Our target is a gamma-glutamylcyclotransferase from Flavobacteriaceae, and our binder is a nanobody. Every structure and binding outcome here is computed rather than measured.

Here is the target: MQYLFTYGTLQNHEIQNHVFGRRLHGSRDILEAFRFSSEKIMGRYLVVEETKNTSDQIEGVVYELQQNELAMADQYEGEAYKKIEVSLKSGKIAWVYTKA

And the starting nanobody: QVQLVETGGGLVQAGGSLRLSCAASGNISDFHILGWYRQAPGKQRELVAAIFGISSTRYADSVQGRFTISRDNAKNAVYLQMNSLTPEDTAVYFCNAKSLDTDTFRSDYDYWGQGTQVTVSS

The predicted pose of the binder on its target:
């Protein structure tokens, strides 16, 4: 079992159906010590960057993924993002896509 | 309000090619899902090809390997290159652009063009 924290288009059910072949069920969570970058990918897509300040917070949704589904998310996010493992405010250990 | 206008339809012999274009009055980089749909007489509208997010694509099984969706943000346009056409590809082709709410990422706006007729003769 893997957790994925999302702050962008993967929260959309139509995109989830495209990427995973199913609708995901998630819960609200918070990524601490990150902020949205002022520079978006292609001028449109959100990306987060790590800070030194735990008061910097990103609200998002955490989903439980099967092992093979993480690779599907990697293919969707592409080379513009890299994946790191973090501890969320809830205490869940999750993957998050950040600037590559 | 965004307007989508399709061009490039017409009559073509089986085995031939067409390139459909969809010009948008708004900025296509504002949309999160861009697609081409088609509707043949007496049938429901069906997805042909779509771009999701940055570059992820999906094709209907019947067109996989023959059709290519693309976009050109500088020209503010979405394209459908259709190769190896068969009479079963005859339909009205519609451009579609969907935006997501930037806060919730739920579906927000869903815009459609008027359609362009593609007719493939045997």
């Amino acid at each position: 079992m893997q957790y994925l924290f999302t702050y962008g288009t993967l929260q959309n059910h139509e995109i989830q159906n495209h990427v995973f072949g199913r609708r995901l069920h998630g819960s609200r969570d918070i990524l601490e010590a990150f902020r949205f970058s002022s520079e978006k990918i292609m001028g449109r897509y959100l990306v987060v960057e790590e800070t030194k300040n735990t008061s910097d917070q990103i609200e998002g949704v955490v989903y439980e993924l099967q092992q093979n589904e993480l690779a599907m998310a990697d293919q969707y996010e592409g080379e513009a993002y890299k994946k790191i493992e973090v501890s969320l405010k809830s205490g869940k250990i999750a993957w998050v896509y950040t600037k590559a | 309000q965004v307007q989508l206008v399709e061009t490039g339809g017409g009559l073509v012999q089986a085995g031939g090619s067409l390139r459909l274009s969809c010009a948008a009055s708004g900025n296509i980089s504002d949309f999160h899902i861009l697609g081409w749909y088609r509707q043949a007489p007496g049938k429901q509208r069906e997805l042909v090809a779509a771009i999701f997010g940055i570059s992820s694509t999906r094709y209907a099984d019947s067109v996989q390997g023959r059709f290519t969706i693309s976009r050109d943000n500088a020209k503010n346009a979405v394209y459908l290159q259709m190769n190896s056409l068969t009479p079963e590809d005859t339909a009205v082709y519609f451009c579609n652009a969907k935006s997501l709410d930037t806060d919730t990422f739920r579906s927000d706006y869903d815009y459609w063009g008027q359609g362009t007729q593609v007719t493939v003769s045997s």

We number sequentially along each chain, without an antibody numbering scheme. Swapped residues always belong to the binder, and their contact partners to the target.

In CDR1, the D30 backbone hydrogen-bonds to target R44, while I33 rests against E14 and I15. CDR2 stretches from target H18 and Y76 across to I41, M42 and Y45. In CDR3, K98 forms a salt bridge with target E14, while L100 and F105 lie along the stretch from Y7 to N12. This is our first template, meaning the best design so far, from which each variant is made.

## H32Y, F52Y and L100H

H32 in CDR1 grazes target T9, R44 and Y45, F52 in CDR2 leans on H18, and L100 in CDR3 covers T9 and N12. Basically, these swaps push predicted binding downward. Both tyrosines find packing, but H100 has no lasting partner and binder F105 leaves Q11. Losing the leucine may matter, though we cannot separate the three.

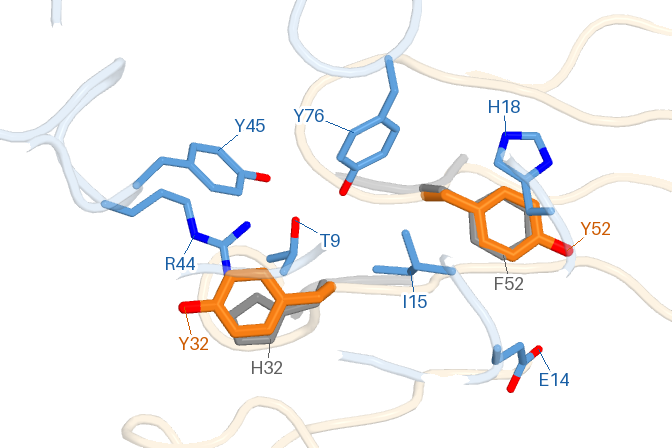
F52Y and H32Y, with old side chains gray, new ones orange, and target residues including T9, H18 and Y45 blue. In every panel, a dashed line is a polar contact in that particular model; a bond that most other predictions lack is treated as absent in the text.

## S56D

S56 in CDR2 hydrogen-bonds to target H18 and touches Y76. In the S56D variant, the modelled bond with the target is weaker than in the template. Aspartate keeps Y76 and bonds to Q75 instead of H18, an exchange that does not obviously explain the loss.

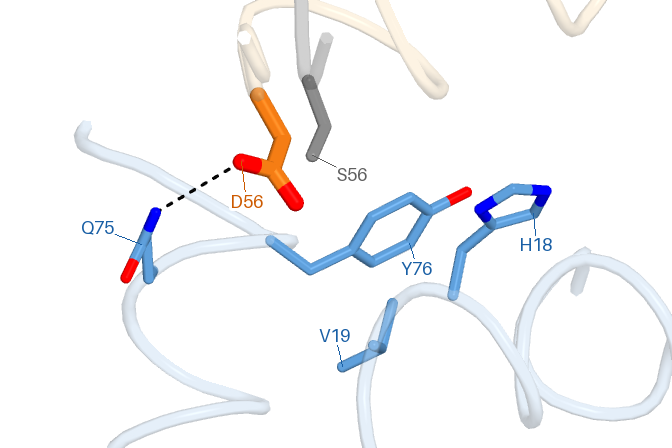
S56D beside target H18, Q75 and Y76.

## F52Y, K98L and L100K

F52 meets target H18, K98 pairs with E14, and L100 sits against T9 and N12. The binder with these swaps is a far weaker predicted hit than the template. It cannot be placed reliably on the target. Removing both a salt bridge and a hydrophobic contact from CDR3 is a plausible cause.

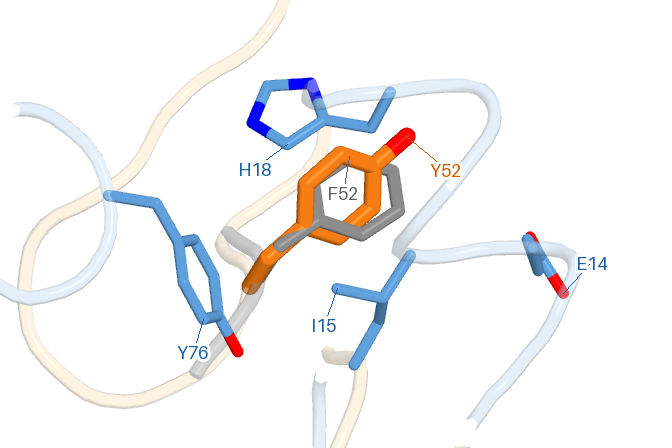
F52Y, laid onto the template's pose, near target I15 and H18.

## F31Y, S56N and T102S

F31 in CDR1 brushes target Y45, S56 engages H18 and Y76, and T102 in CDR3 skims R44. Basically, this trio pushes computed binding sharply downward. N56 bonds to the Y76 backbone, Y31 just reaches R44, and S102 holds nothing steadily. New contacts also appear elsewhere, so the size of the drop is unexplained.

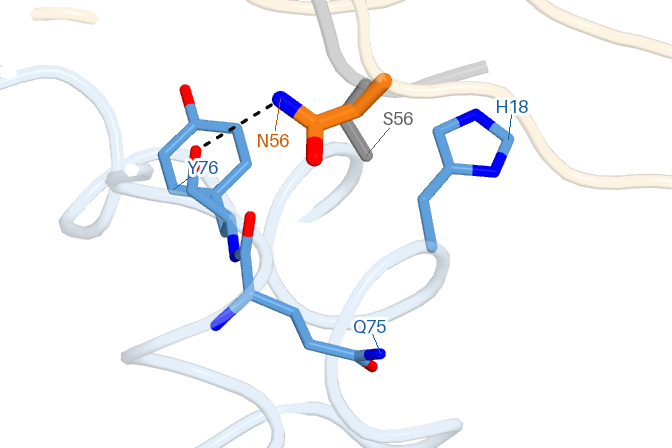
S56N beside target H18, Q75 and Y76.

## S107N

S107 in CDR3 only just reaches target N12. In the S107N variant, the predicted bond with the target is stronger than in the template. Asparagine hydrogen-bonds to both N12 and E14, probably because its amide spans a gap that serine cannot. We carry S107N forward.

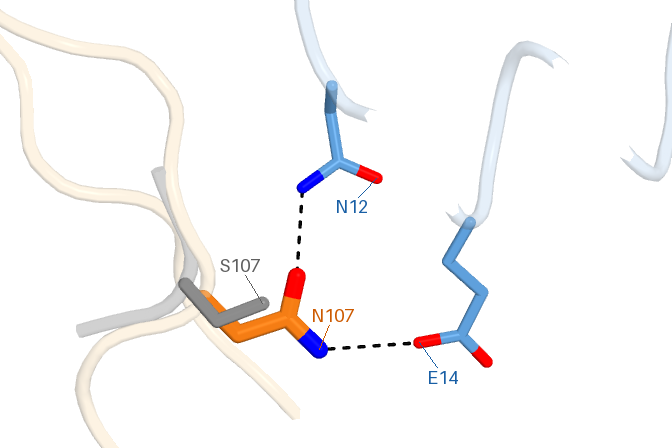
S107N with target N12 and E14.

## T104H

T104 in CDR3 makes glancing contact with target Q11. The binder with T104H is expected to be a far weaker hit than the template. Histidine finds no stable partner, and neighbouring F105 loses target Y7, G8 and its backbone bond to N12. Perhaps the branched threonine helps shape this loop.

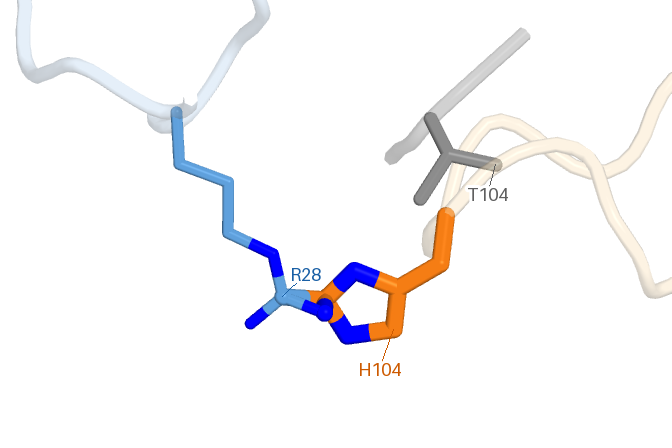
T104H with target R28, the old binder laid onto the new pose.

## F52V, S56G and R106S

F52 and S56 both contact target H18, S56 also meets Y76, and R106 in CDR3 grazes N12. Basically, these swaps push modelled binding far downward. Valine touches I15, H18 and Y76, but glycine holds nothing, and binder G53 and N107 lose their bonds to Y45 and E14, respectively. A looser CDR2 may contribute.

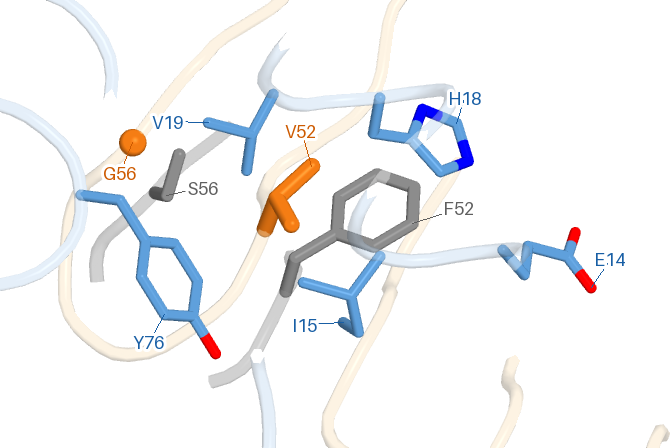
F52V and S56G near target I15, H18 and Y76.

## N107R

N107 hydrogen-bonds to target N12 and E14. In the N107R variant, predicted binding is much weaker than in the template. Arginine merely brushes N12 and forms no salt bridge with E14. Side-chain length and geometry seem to count for more here than opposite charge.

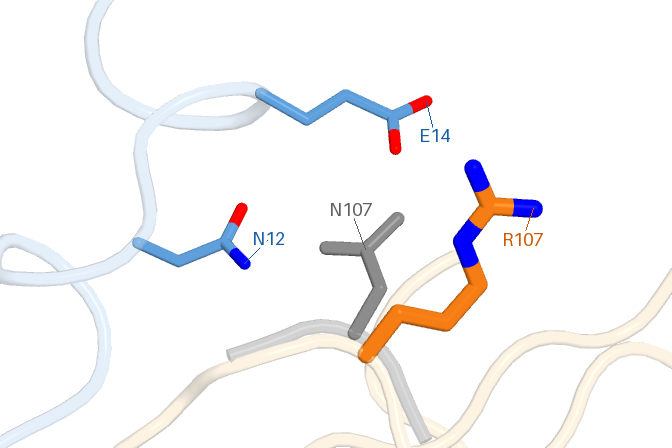
N107R with target N12 and E14.

## F52L

The F52 ring lies against target H18. The binder with F52L is predicted to be a comparable hit to the template. Leucine adds I15 and Y76, but binder G53 and S56 lose their bonds to Y45 and H18. Gains and losses may cancel, and the template stays.

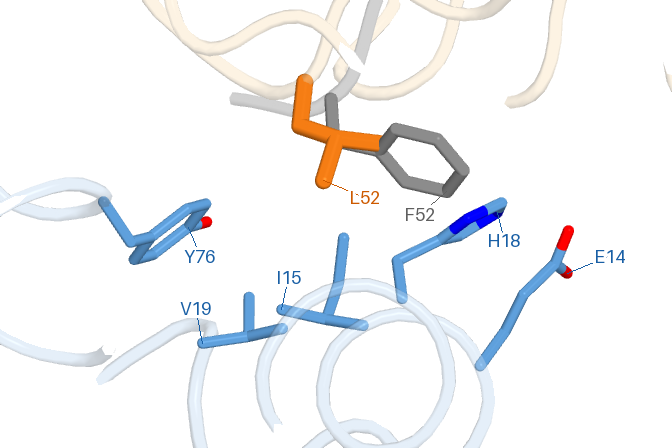
F52L among target I15, H18 and Y76.

## G53A, I54P and T104Y

In CDR2, the G53 backbone bonds to target Y45, and I54 nestles among I41, M42 and Y45. T104 skims Q11. Basically, these swaps push expected binding steeply downward. No dependable pose emerges. Alanine and proline may distort CDR2 by restricting its backbone, and replacing T104 has already proved costly alone.

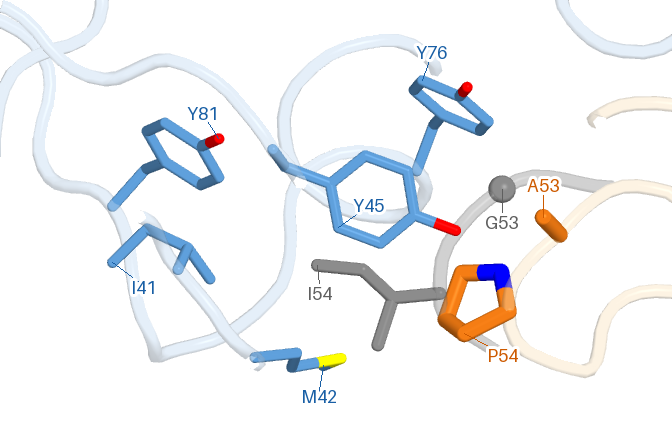
I54P and G53A near target I41, M42 and Y45.

## F52L, S56D and L100I

F52 touches target H18, S56 meets H18 and Y76, and L100 covers T9 and N12. In this variant, the computed bond with the target is stronger than in the template. L52 adds Y76, D56 bonds to Q75, and I100 adds I15. Binder L47 also reaches H18, and R58 bonds to the V19 backbone. Alone, F52L was neutral and S56D unfavorable, so the gain may come from isoleucine or from the combination. All three enter the template.

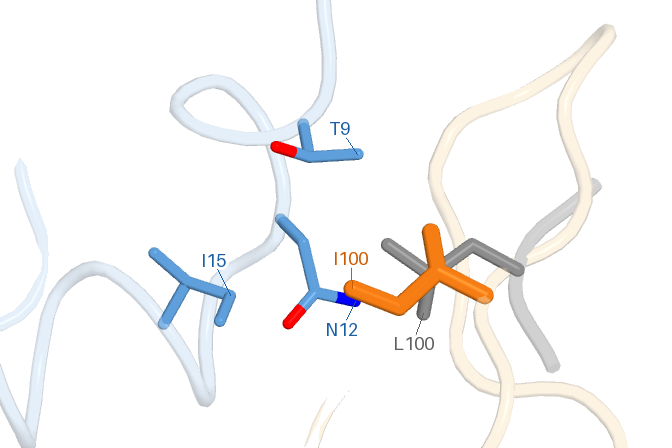
L100I with target T9, N12 and I15.

## R58K

R58 in CDR2 hydrogen-bonds to the backbone of target H18 and V19. The binder with R58K is modelled as a comparable hit to the template. Lysine only grazes those residues and Q75, suggesting that the bonds add little. The template keeps arginine.

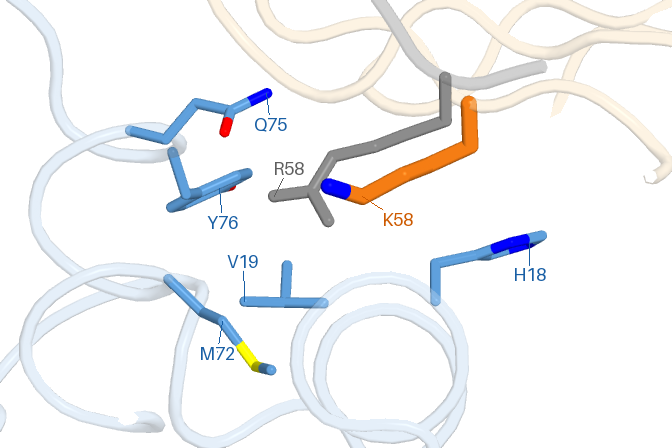
R58K near target H18, V19 and Q75.

## I100L

I100 fits against target T9, N12 and I15. Basically, going back to leucine pushes predicted binding downward. L100 keeps T9 and N12 but misses I15. This swap isolates a benefit of isoleucine, whose branch near the backbone probably fills the site better.

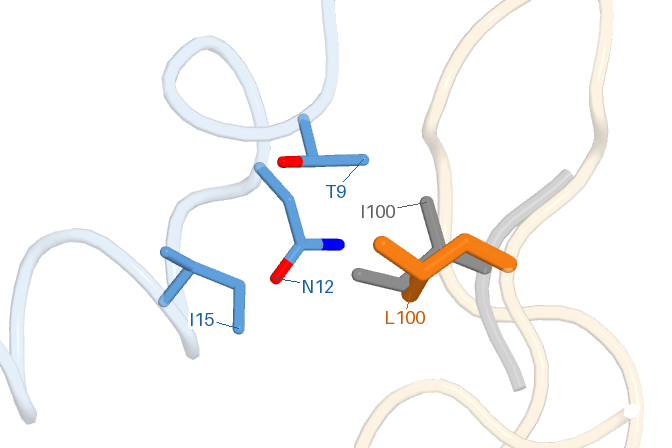
I100L with target T9, N12 and I15.

## H32S, L52N and D56L

H32 now rests on target Y45, L52 on H18 and Y76, and D56 on Q75 and Y76. In this variant, expected binding is far weaker than in the template. The nanobody shifts: S32 leaves Y45, N52 keeps only H18, and L56 meets H18, V19 and Q75 without the Q75 hydrogen bond. Losing packing against both target tyrosines may be responsible.

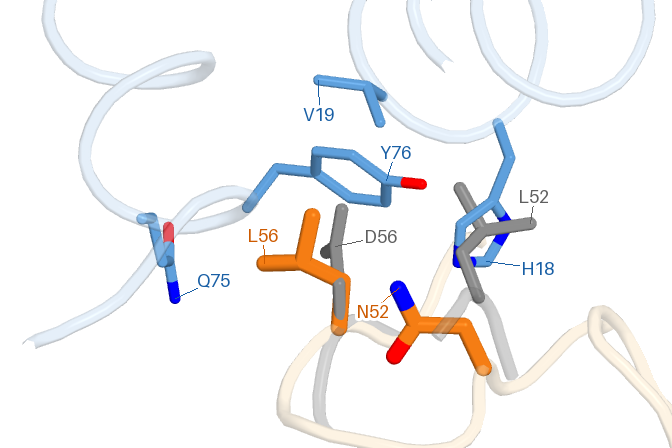
D56L and L52N near target H18, Q75 and Y76, the old binder laid onto the new pose.

## H32D

H32 in CDR1 leans on target Y45. The binder with H32D is a stronger predicted hit than the template. Aspartate keeps that packing, hydrogen-bonds to Y45 and forms a salt bridge with R44. Matching that positive charge likely outweighs the bond binder S29 loses to R44. H32D joins the template.

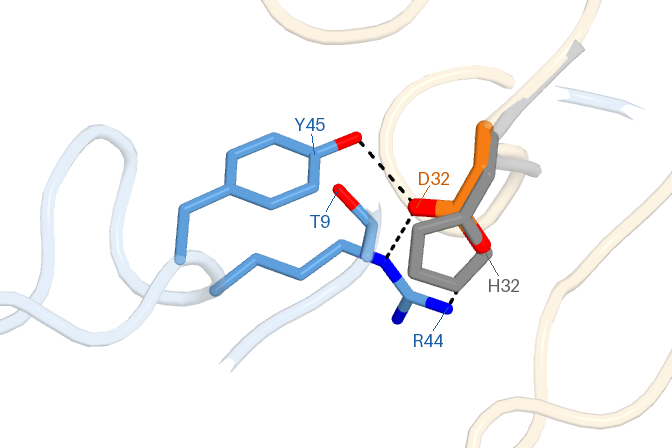
H32D with target T9, R44 and Y45.

## K98Y, I100N and F105S

In CDR3, K98 pairs with target E14, I100 covers T9, N12 and I15, and F105 engages Y7, G8, Q11 and N12. Basically, these swaps push computed binding a long way downward. The nanobody has no trustworthy placement, probably because a charge pair and two hydrophobic side chains disappear together.

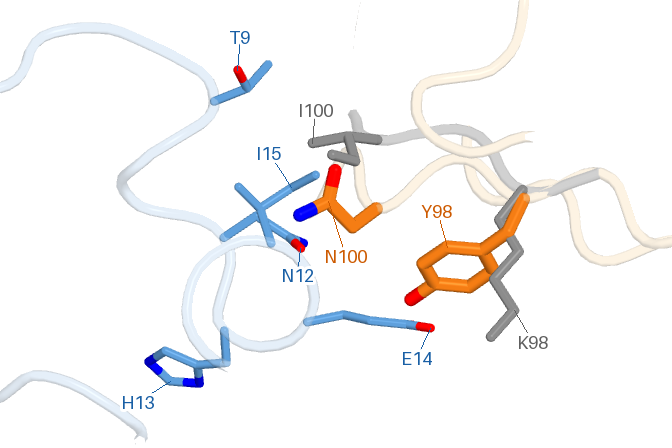
I100N and K98Y, laid onto the template's pose, near target N12, E14 and I15.

## What this target wants

The best design carries H32D, F52L, S56D, L100I and S107N, and is predicted to bind far better than the start.

Here is its sequence: QVQLVETGGGLVQAGGSLRLSCAASGNISDFDILGWYRQAPGKQRELVAAILGISDTRYADSVQGRFTISRDNAKNAVYLQMNSLTPEDTAVYFCNAKSIDTDTFRNDYDYWGQGTQVTVSS

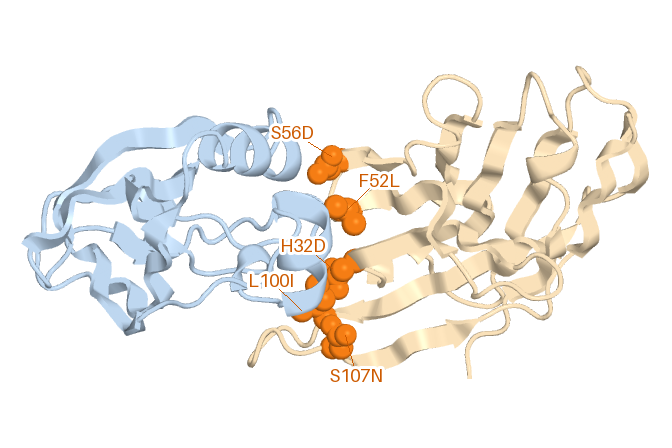
The whole final complex, target pale blue and binder pale orange, with side chains changed from the start as orange spheres.

The predictions most clearly favor three binder residues, each isolated by a single swap: aspartate at 32 facing target R44 and Y45, isoleucine at 100 reaching I15, and asparagine at 107 bonding to N12 and E14.

With less direct support, they favor keeping the binder's positive K98 opposite E14, and its hydrophobic I33, I54 and F105 packed against the target. Position 52 accepts leucine or phenylalanine against H18, and 58 accepts arginine or lysine. Aspartate at 56, bonding to Q75, appears in a predicted improvement only alongside L52 and I100.

They disfavor arginine at 107 and histidine at 104, even though T104 hardly meets the target. They also disfavor combinations that put proline or extra glycine into CDR2, or that strip CDR3 of its salt bridge and hydrophobic contacts.